The target was a peptidase C51 domain-containing protein from Acetobacter, possibly just one domain of it: MYGRSSTPRKGDVLVFRSTRRLPSGHVSVVQQVKSARLVLVEHANWEPGRVTRSAPVEDVSAANDWTRVRVWWSPIRGMGKTIYPTYGFIEP

The starting binder was a nanobody of 122 residues: QVQLQESGGGLVQAGGSLRLSCAASGTISQYLQMGWYRQAPGKERELVASIYGRSFINYADSVKGRFTISRDNAKNTVYLQMNSLKPEDTAVYYCAVRPKVERRVASFYLYWGQGTQVTVSS

The predicted pose of the binder on its target:
Amino acid sequence: MYGRSSTPRKGDVLVFRSTRRLPSGHVSVVQQVKSARLVLVEHANWEPGRVTRSAPVEDVSAANDWTRVRVWWSPIRGMGKTIYPTYGFIEP
Amino acid sequence: QVQLQESGGGLVQAGGSLRLSCAASGTISQYLQMGWYRQAPGKERELVASIYGRSFINYADSVKGRFTISRDNAKNTVYLQMNSLKPEDTAVYYCAVRPKVERRVASFYLYWGQGTQVTVSS
Repeated sequence: MYGRSSTPRKGDVLVFRSTRRLPSGHVSVVQQVKSARLVLVEHANWEPGRVTRSAPVEDVSAANDWTRVRVWWSPIRGMGKTIYPTYGFIEP
Repeated sequence: QVQLQESGGGLVQAGGSLRLSCAASGTISQYLQMGWYRQAPGKERELVASIYGRSFINYADSVKGRFTISRDNAKNTVYLQMNSLKPEDTAVYYCAVRPKVERRVASFYLYWGQGTQVTVSS
């Protein structure tokens, strides 16, 4: 059993793909599911050197499978425009 | 605390193989993530391979098909088998782990080893 999921639950880990924009990859931990396409996460180093809590992450994939997301970006006080590819959620 | 002990680096000719090991010890017994990152001179540290949770594996595109990550949960040890090595793989390789705790706090930080040099000569 692979452990991947396209349905978020509190405590699940969203795993971002390693890409040119995100060469180290990234993980976020779901704090709260707000809707079918919106969760609040907690993660480190999205803003370098900081832990960000209650950060919105929005699913923008056509199939609602969480493979394409936007992430809150505090400097603009809004959702970042970049769409990040992910592997979806895993149970830790 | 977590203490990481890396081994297995060295000098190898292109096309050769190396196997890296990293044992995690200390007061933390479970890890959300265990993996390997690398940093070449003048470049940012980048993910090479990580295992998340029970068996989800994330590889950098540049190493897929050549490198294999595995872990031994009983020993809290993560391994990287590196085959078909290229001069471009030359870097310091760092073991990295992210503790799993029942409360969320400690799972936010990676803990880093001191690194082991891998040099691939042409």

Let's begin with the site, numbering each chain sequentially rather than by an antibody scheme. The target offered a hydrophobic patch of strand residues, including Val13, Val15, Val27, Tyr87 and Ile90, with Pro92 in an adjoining loop. The nanobody covered it with Leu32 from CDR1, Tyr52, Phe56 and Asn58 from CDR2, and Arg98 and Lys100 from CDR3. Further along CDR3, Phe108 met the target's Val29 and Glu42, while the framework rested against the target's Pro23 and Ser24.

Every structure and binding effect here was computed, not measured. Each candidate was built on, and compared with, the baseline, meaning the best design up to that point.

The first candidate combined Phe56 to Ile with Arg98 to Met, and was a poorer predicted binder. Phe56 had lain against the target's Arg4, Tyr87 and Ile90, and Arg98 against Val27. The model could not place the new nanobody with confidence, so there were no reliable contacts to compare, and neither replacement could be singled out.

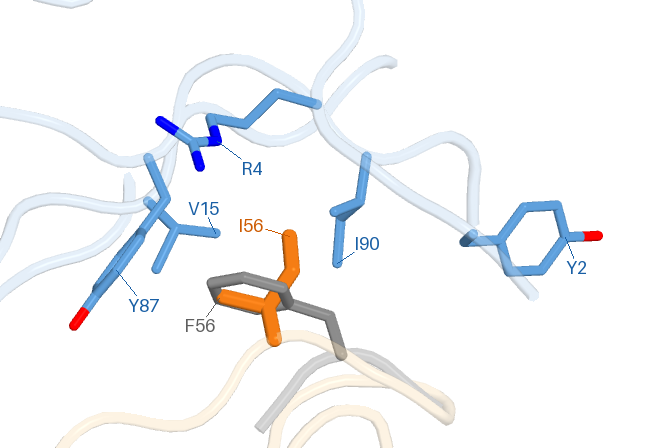
Phe56 to Ile, with the old side chain in gray, the new one in orange, and target residues including Arg4, Tyr87 and Ile90 in blue. These views use one predicted model apiece and draw its polar contacts as dashes; the description keeps to bonds found in a majority of the models.

Phe56 to His, on its own, was predicted to impair binding. Again the binding pose was uncertain. Histidine keeps a flat ring, but a smaller, more polar one, which may be a weak partner for the target's Tyr87 and Ile90.

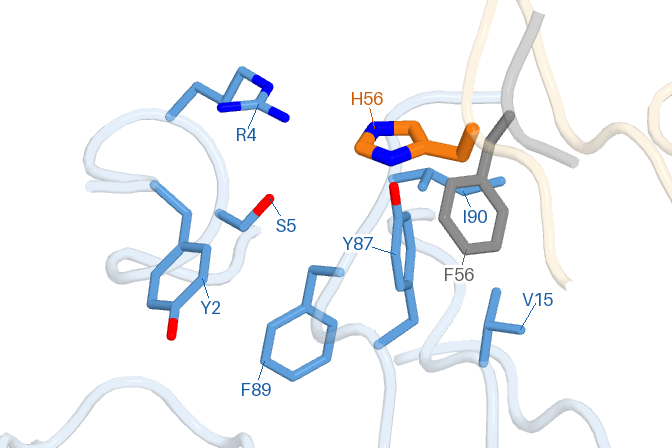
Phe56 to His, near the target's Arg4, Tyr87 and Ile90.

Ser107 to Gly together with Phe108 to Trp left predicted affinity about the same. Neither residue at 107 held a steady contact. The tryptophan kept the target's Val29 but lost Glu42, so the larger ring found nothing extra, and the baseline stood.

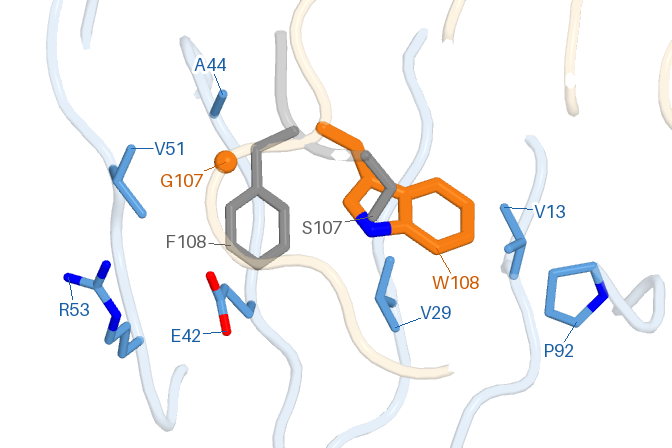
Ser107 to Gly and Phe108 to Trp, with the target's Val29 and Glu42.

Next came Gly53 to Phe and Arg104 to Asn, which made no real difference to predicted binding. The new ring reached the target's Val13, Ile90 and Pro92, and the asparagine removed a positive charge near the target's Arg53. The binder's Leu32 gained Val27, but both it and Lys100 lost Pro92. Gains and losses may have cancelled, and neither replacement was kept.

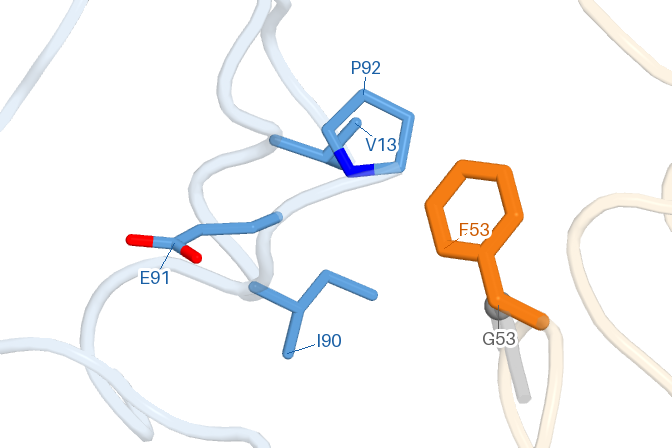
Gly53 to Phe, beside the target's Val13, Ile90 and Pro92.

With Ser55 to Gly, predicted affinity increased. The serine had only grazed the target's Tyr2, and the glycine made no lasting contact, so contacts don't explain the gain. Glycine allows backbone angles that other residues resist, which perhaps eased the CDR2 turn. This design became the baseline.

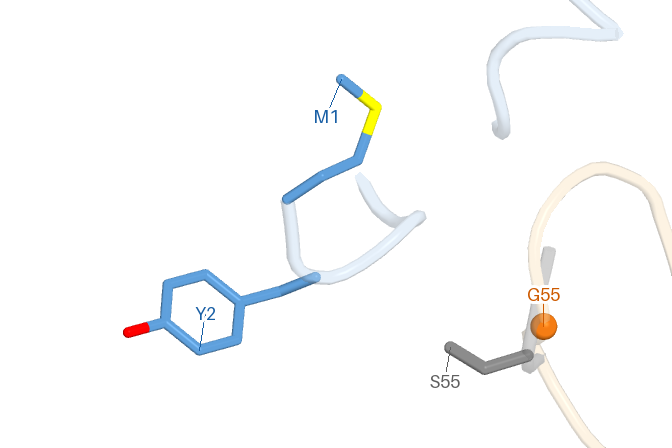
Ser55 to Gly, near the target's Met1 and Tyr2.

Arg98 to Val was expected to hurt badly. The arginine had leaned on the target's Val27, whereas the valine made no steady contact, and the binder's Lys100 lost its hydrogen bond to the backbone of Pro92. Arginine has a long hydrocarbon stem beneath its charge, and valine probably lacked that reach.

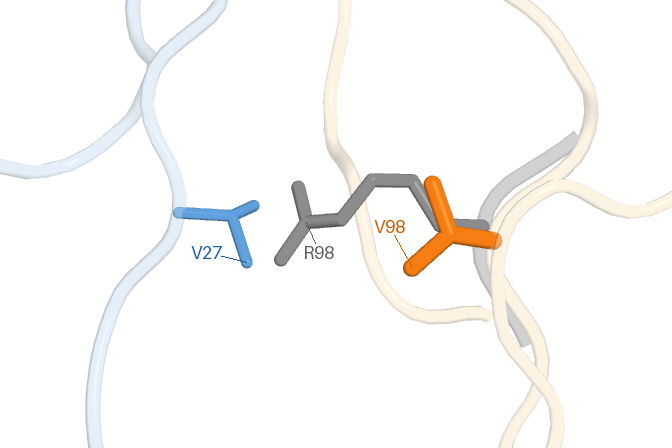
Arg98 to Val, with the target's Val27.

Leu32 to Ile made the nanobody less likely to bind, by the model. The side chain kept the target's Pro92 but traded Val13 for Ile90. Elsewhere, Lys100 lost its hydrogen bond to Pro92, and Tyr109 left the target's Asn45. The two isomers are about equally hydrophobic, so shape was the likely cause: isoleucine branches closer to the backbone.

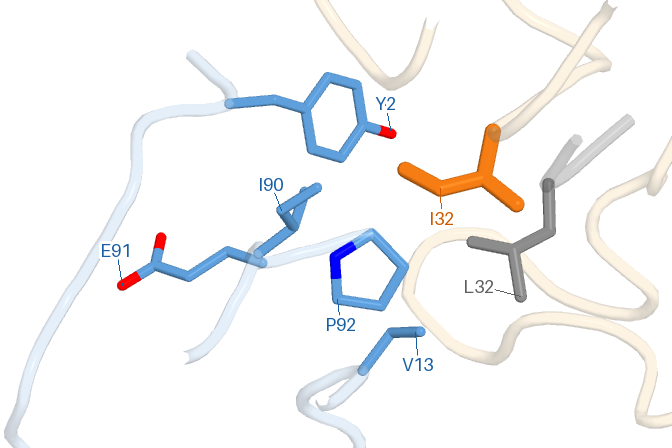
Leu32 to Ile, among the target's Val13, Ile90 and Pro92.

Leu32 to Phe, paired with Asn58 to Ile, was predicted to improve binding. The phenylalanine kept the target's Val13 and Pro92 and added Val15 and Ile90, although the binder's Tyr52 lost Ile90. At 58, isoleucine gave up a hydrogen bond to the target's Tyr87 but still lay against it. Fuller hydrophobic coverage is a plausible reason, though the credit belongs to the pair. Both replacements entered the baseline.

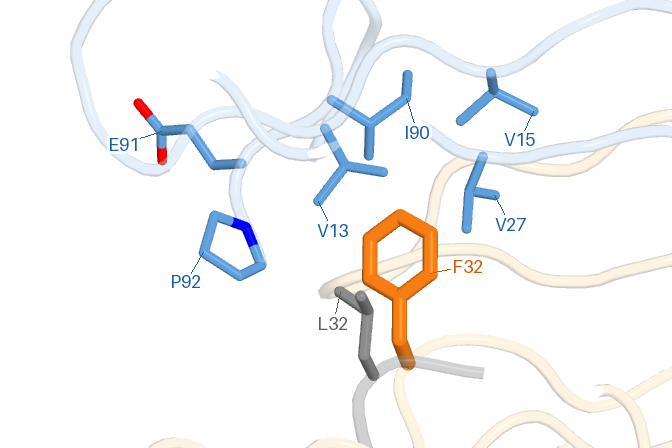
Leu32 to Phe, with the target's Val13, Val15, Ile90 and Pro92.

Predicted affinity decreased sharply with Phe56 to Gln plus Phe108 to Val. The glutamine kept the target's Ile90 and touched Gly3, but let go of Arg4 and Tyr87. The valine met Ala44, where Phe108 had by then been covering Val27 and Val29. The binder's Phe32 also lost Val15, and Tyr37 its hydrogen bond to the backbone of Ser24. Removing both rings probably loosened the interface broadly.

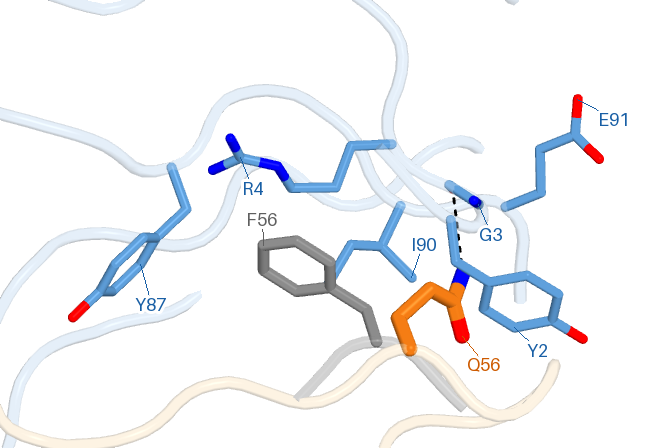
Phe56 to Gln, near the target's Gly3, Arg4, Tyr87 and Ile90.

Phe56 to Leu alone gave a poorer predicted binder. Leucine still met the target's Arg4 and Ile90, and the binder's Tyr52 regained Ile90, but position 56 no longer touched Tyr87. Taken with the histidine result, this suggested that the position needed a ring both large and nonpolar.

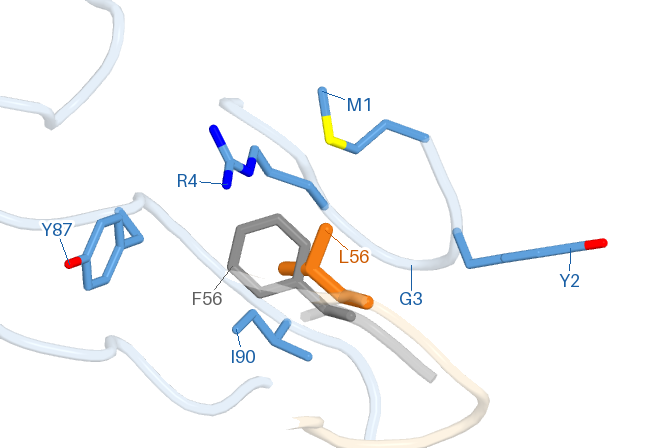
Phe56 to Leu, with the target's Arg4, Tyr87 and Ile90.

The same Phe56 to Leu, now with Ala106 to Leu, was expected to hurt. Leu56 added the target's Met1 to Arg4 and Ile90, yet still missed Tyr87. Leu106, like the alanine before it, found no stable partner, so it apparently offered nothing in compensation.

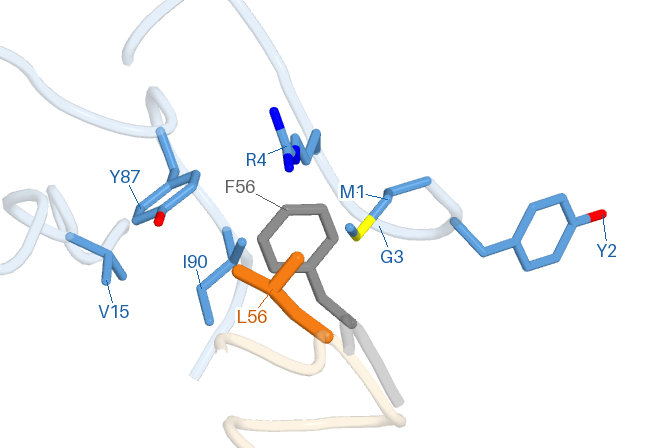
Phe56 to Leu, with the target's Met1, Arg4, Tyr87 and Ile90.

Gly55 to Ile with Lys100 to Trp was predicted to impair binding severely. The isoleucine settled against the target's Tyr2, and the tryptophan met Pro92 as the lysine had. The binder's Phe32 gained Val27, while Leu47 lost Ser18. These contacts hardly account for such a drop. A branched residue may have strained the CDR2 turn, but the tryptophan could equally have been responsible.

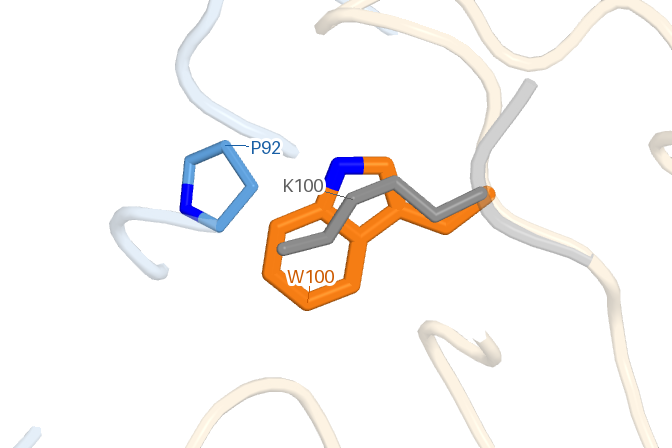
Lys100 to Trp, beside the target's Pro92.

Arg103 to Gly and Ser107 to Leu together yielded a better predicted binder. Position 103 had no steady contact before or after, but the leucine now lay against the target's Glu42, presumably along its hydrocarbon portion. The whole pose shifted. The binder's Phe108 left Val29 and moved onto Asn45, also making a backbone hydrogen bond to it, and Tyr52 recovered Ile90, although Leu47 lost Ser18 and Tyr109 lost Ala44. The gain may have come from this reseating of CDR3, and both replacements joined the baseline.

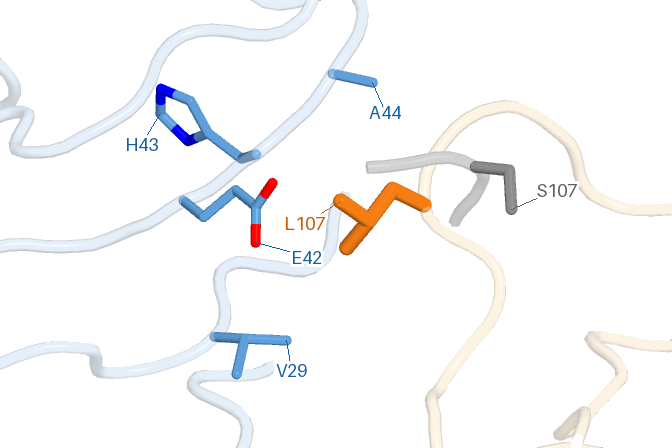
Ser107 to Leu, near the target's Val29, Glu42, His43 and Ala44.

Arg98 to Gln left the nanobody far less likely to bind, by the model. Glutamine merely brushed the target's Val27. The binder's Leu107 picked up His43, but Tyr52 lost Ile90 and Phe108 its hydrogen bond to Asn45. As with valine, a shorter, uncharged residue at 98 seemed to unsettle contacts beyond its own.

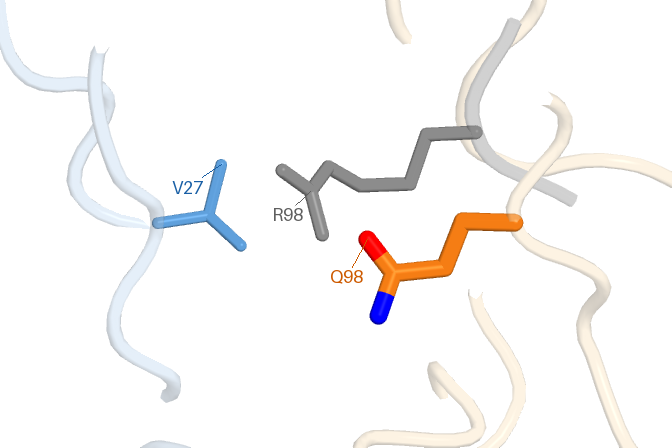
Arg98 to Gln, with the target's Val27.

For Phe32 to Tyr combined with Ile58 to Tyr, predicted affinity decreased steeply. Tyr32 kept the target's Val13 and found Val29, but abandoned Val15, Ile90 and Pro92. Tyr58 stayed on Tyr87, while the binder's Phe108 came away from Asn45 and Gly49. A hydroxyl is costly to bury among hydrocarbons, which may have displaced the ring at 32, though the two effects were not separated.

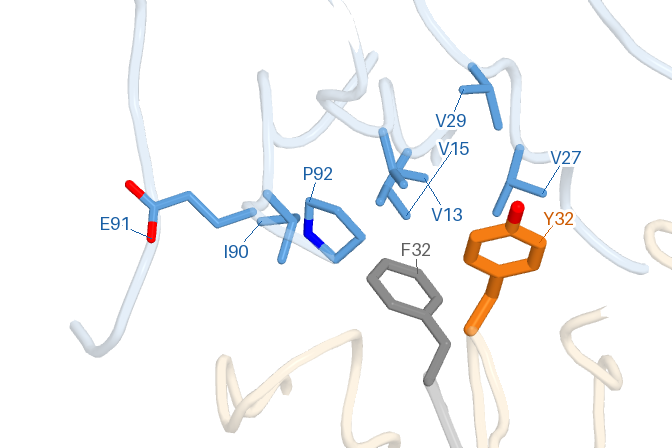
Phe32 to Tyr, among the target's Val13, Val15, Val29, Ile90 and Pro92.

Tyr52 to Trp with Ala106 to Phe was expected to hurt. The tryptophan met the same Val15 and Ile90 of the target as the tyrosine had, and Phe106 held no contact where the alanine had skimmed Val27. Meanwhile the binder's Phe108 lost Asn45, Gly49 and Arg50. The added bulk seemed to disturb CDR3 without buying anything.

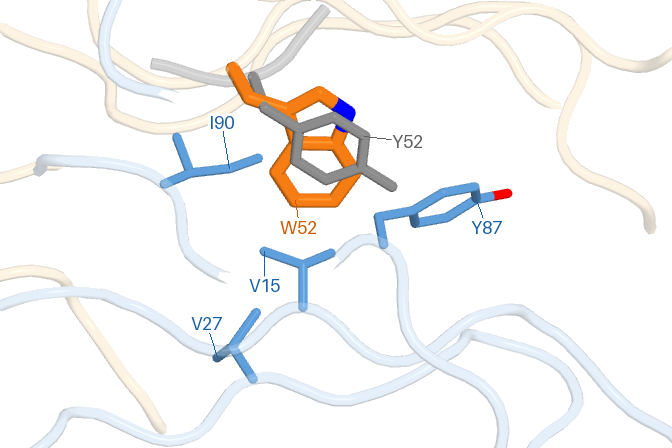
Tyr52 to Trp, near the target's Val15 and Ile90.

That left, as the best design overall, the one carrying Leu32 to Phe, Ser55 to Gly, Asn58 to Ile, Arg103 to Gly and Ser107 to Leu. It was a far better predicted binder than the start, with a confidently modelled interface: QVQLQESGGGLVQAGGSLRLSCAASGTISQYFQMGWYRQAPGKERELVASIYGRGFIIYADSVKGRFTISRDNAKNTVYLQMNSLKPEDTAVYYCAVRPKVEGRVALFYLYWGQGTQVTVSS

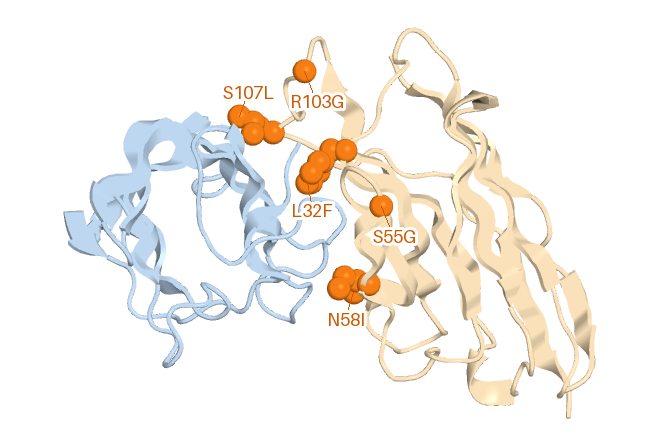
The final complex, with the target in pale blue, the binder in pale orange, and side chains differing from the start as orange spheres.

So what did this target want from a binder? The predictions favored phenylalanine at 32, spread across the target's Val13, Val15, Ile90 and Pro92, and at 56, against Arg4, Tyr87 and Ile90. They favored the long arginine at 98, reaching Val27, and a flexible glycine at 55. The best design also set Tyr52 on Val15 and Ile90, Ile58 on Tyr87, and Lys100 on Pro92, with a salt bridge from Arg54 to the target's Glu91 and a hydrogen bond from Tyr37 to the backbone of Ser24. In CDR3, the favored arrangement paired Gly103 with a hydrophobic Leu107 on Glu42, and seated the ring of Phe108 against Ala44, Asn45 and Gly49 through Val51.

The predictions went against smaller or more polar residues at 56, shorter ones at 98, and isoleucine at 32. With less certainty, because each came with a second replacement, they also disfavored tyrosine at 32 or 58, valine at 108, and extra bulk at 52, 55, 100 or 106.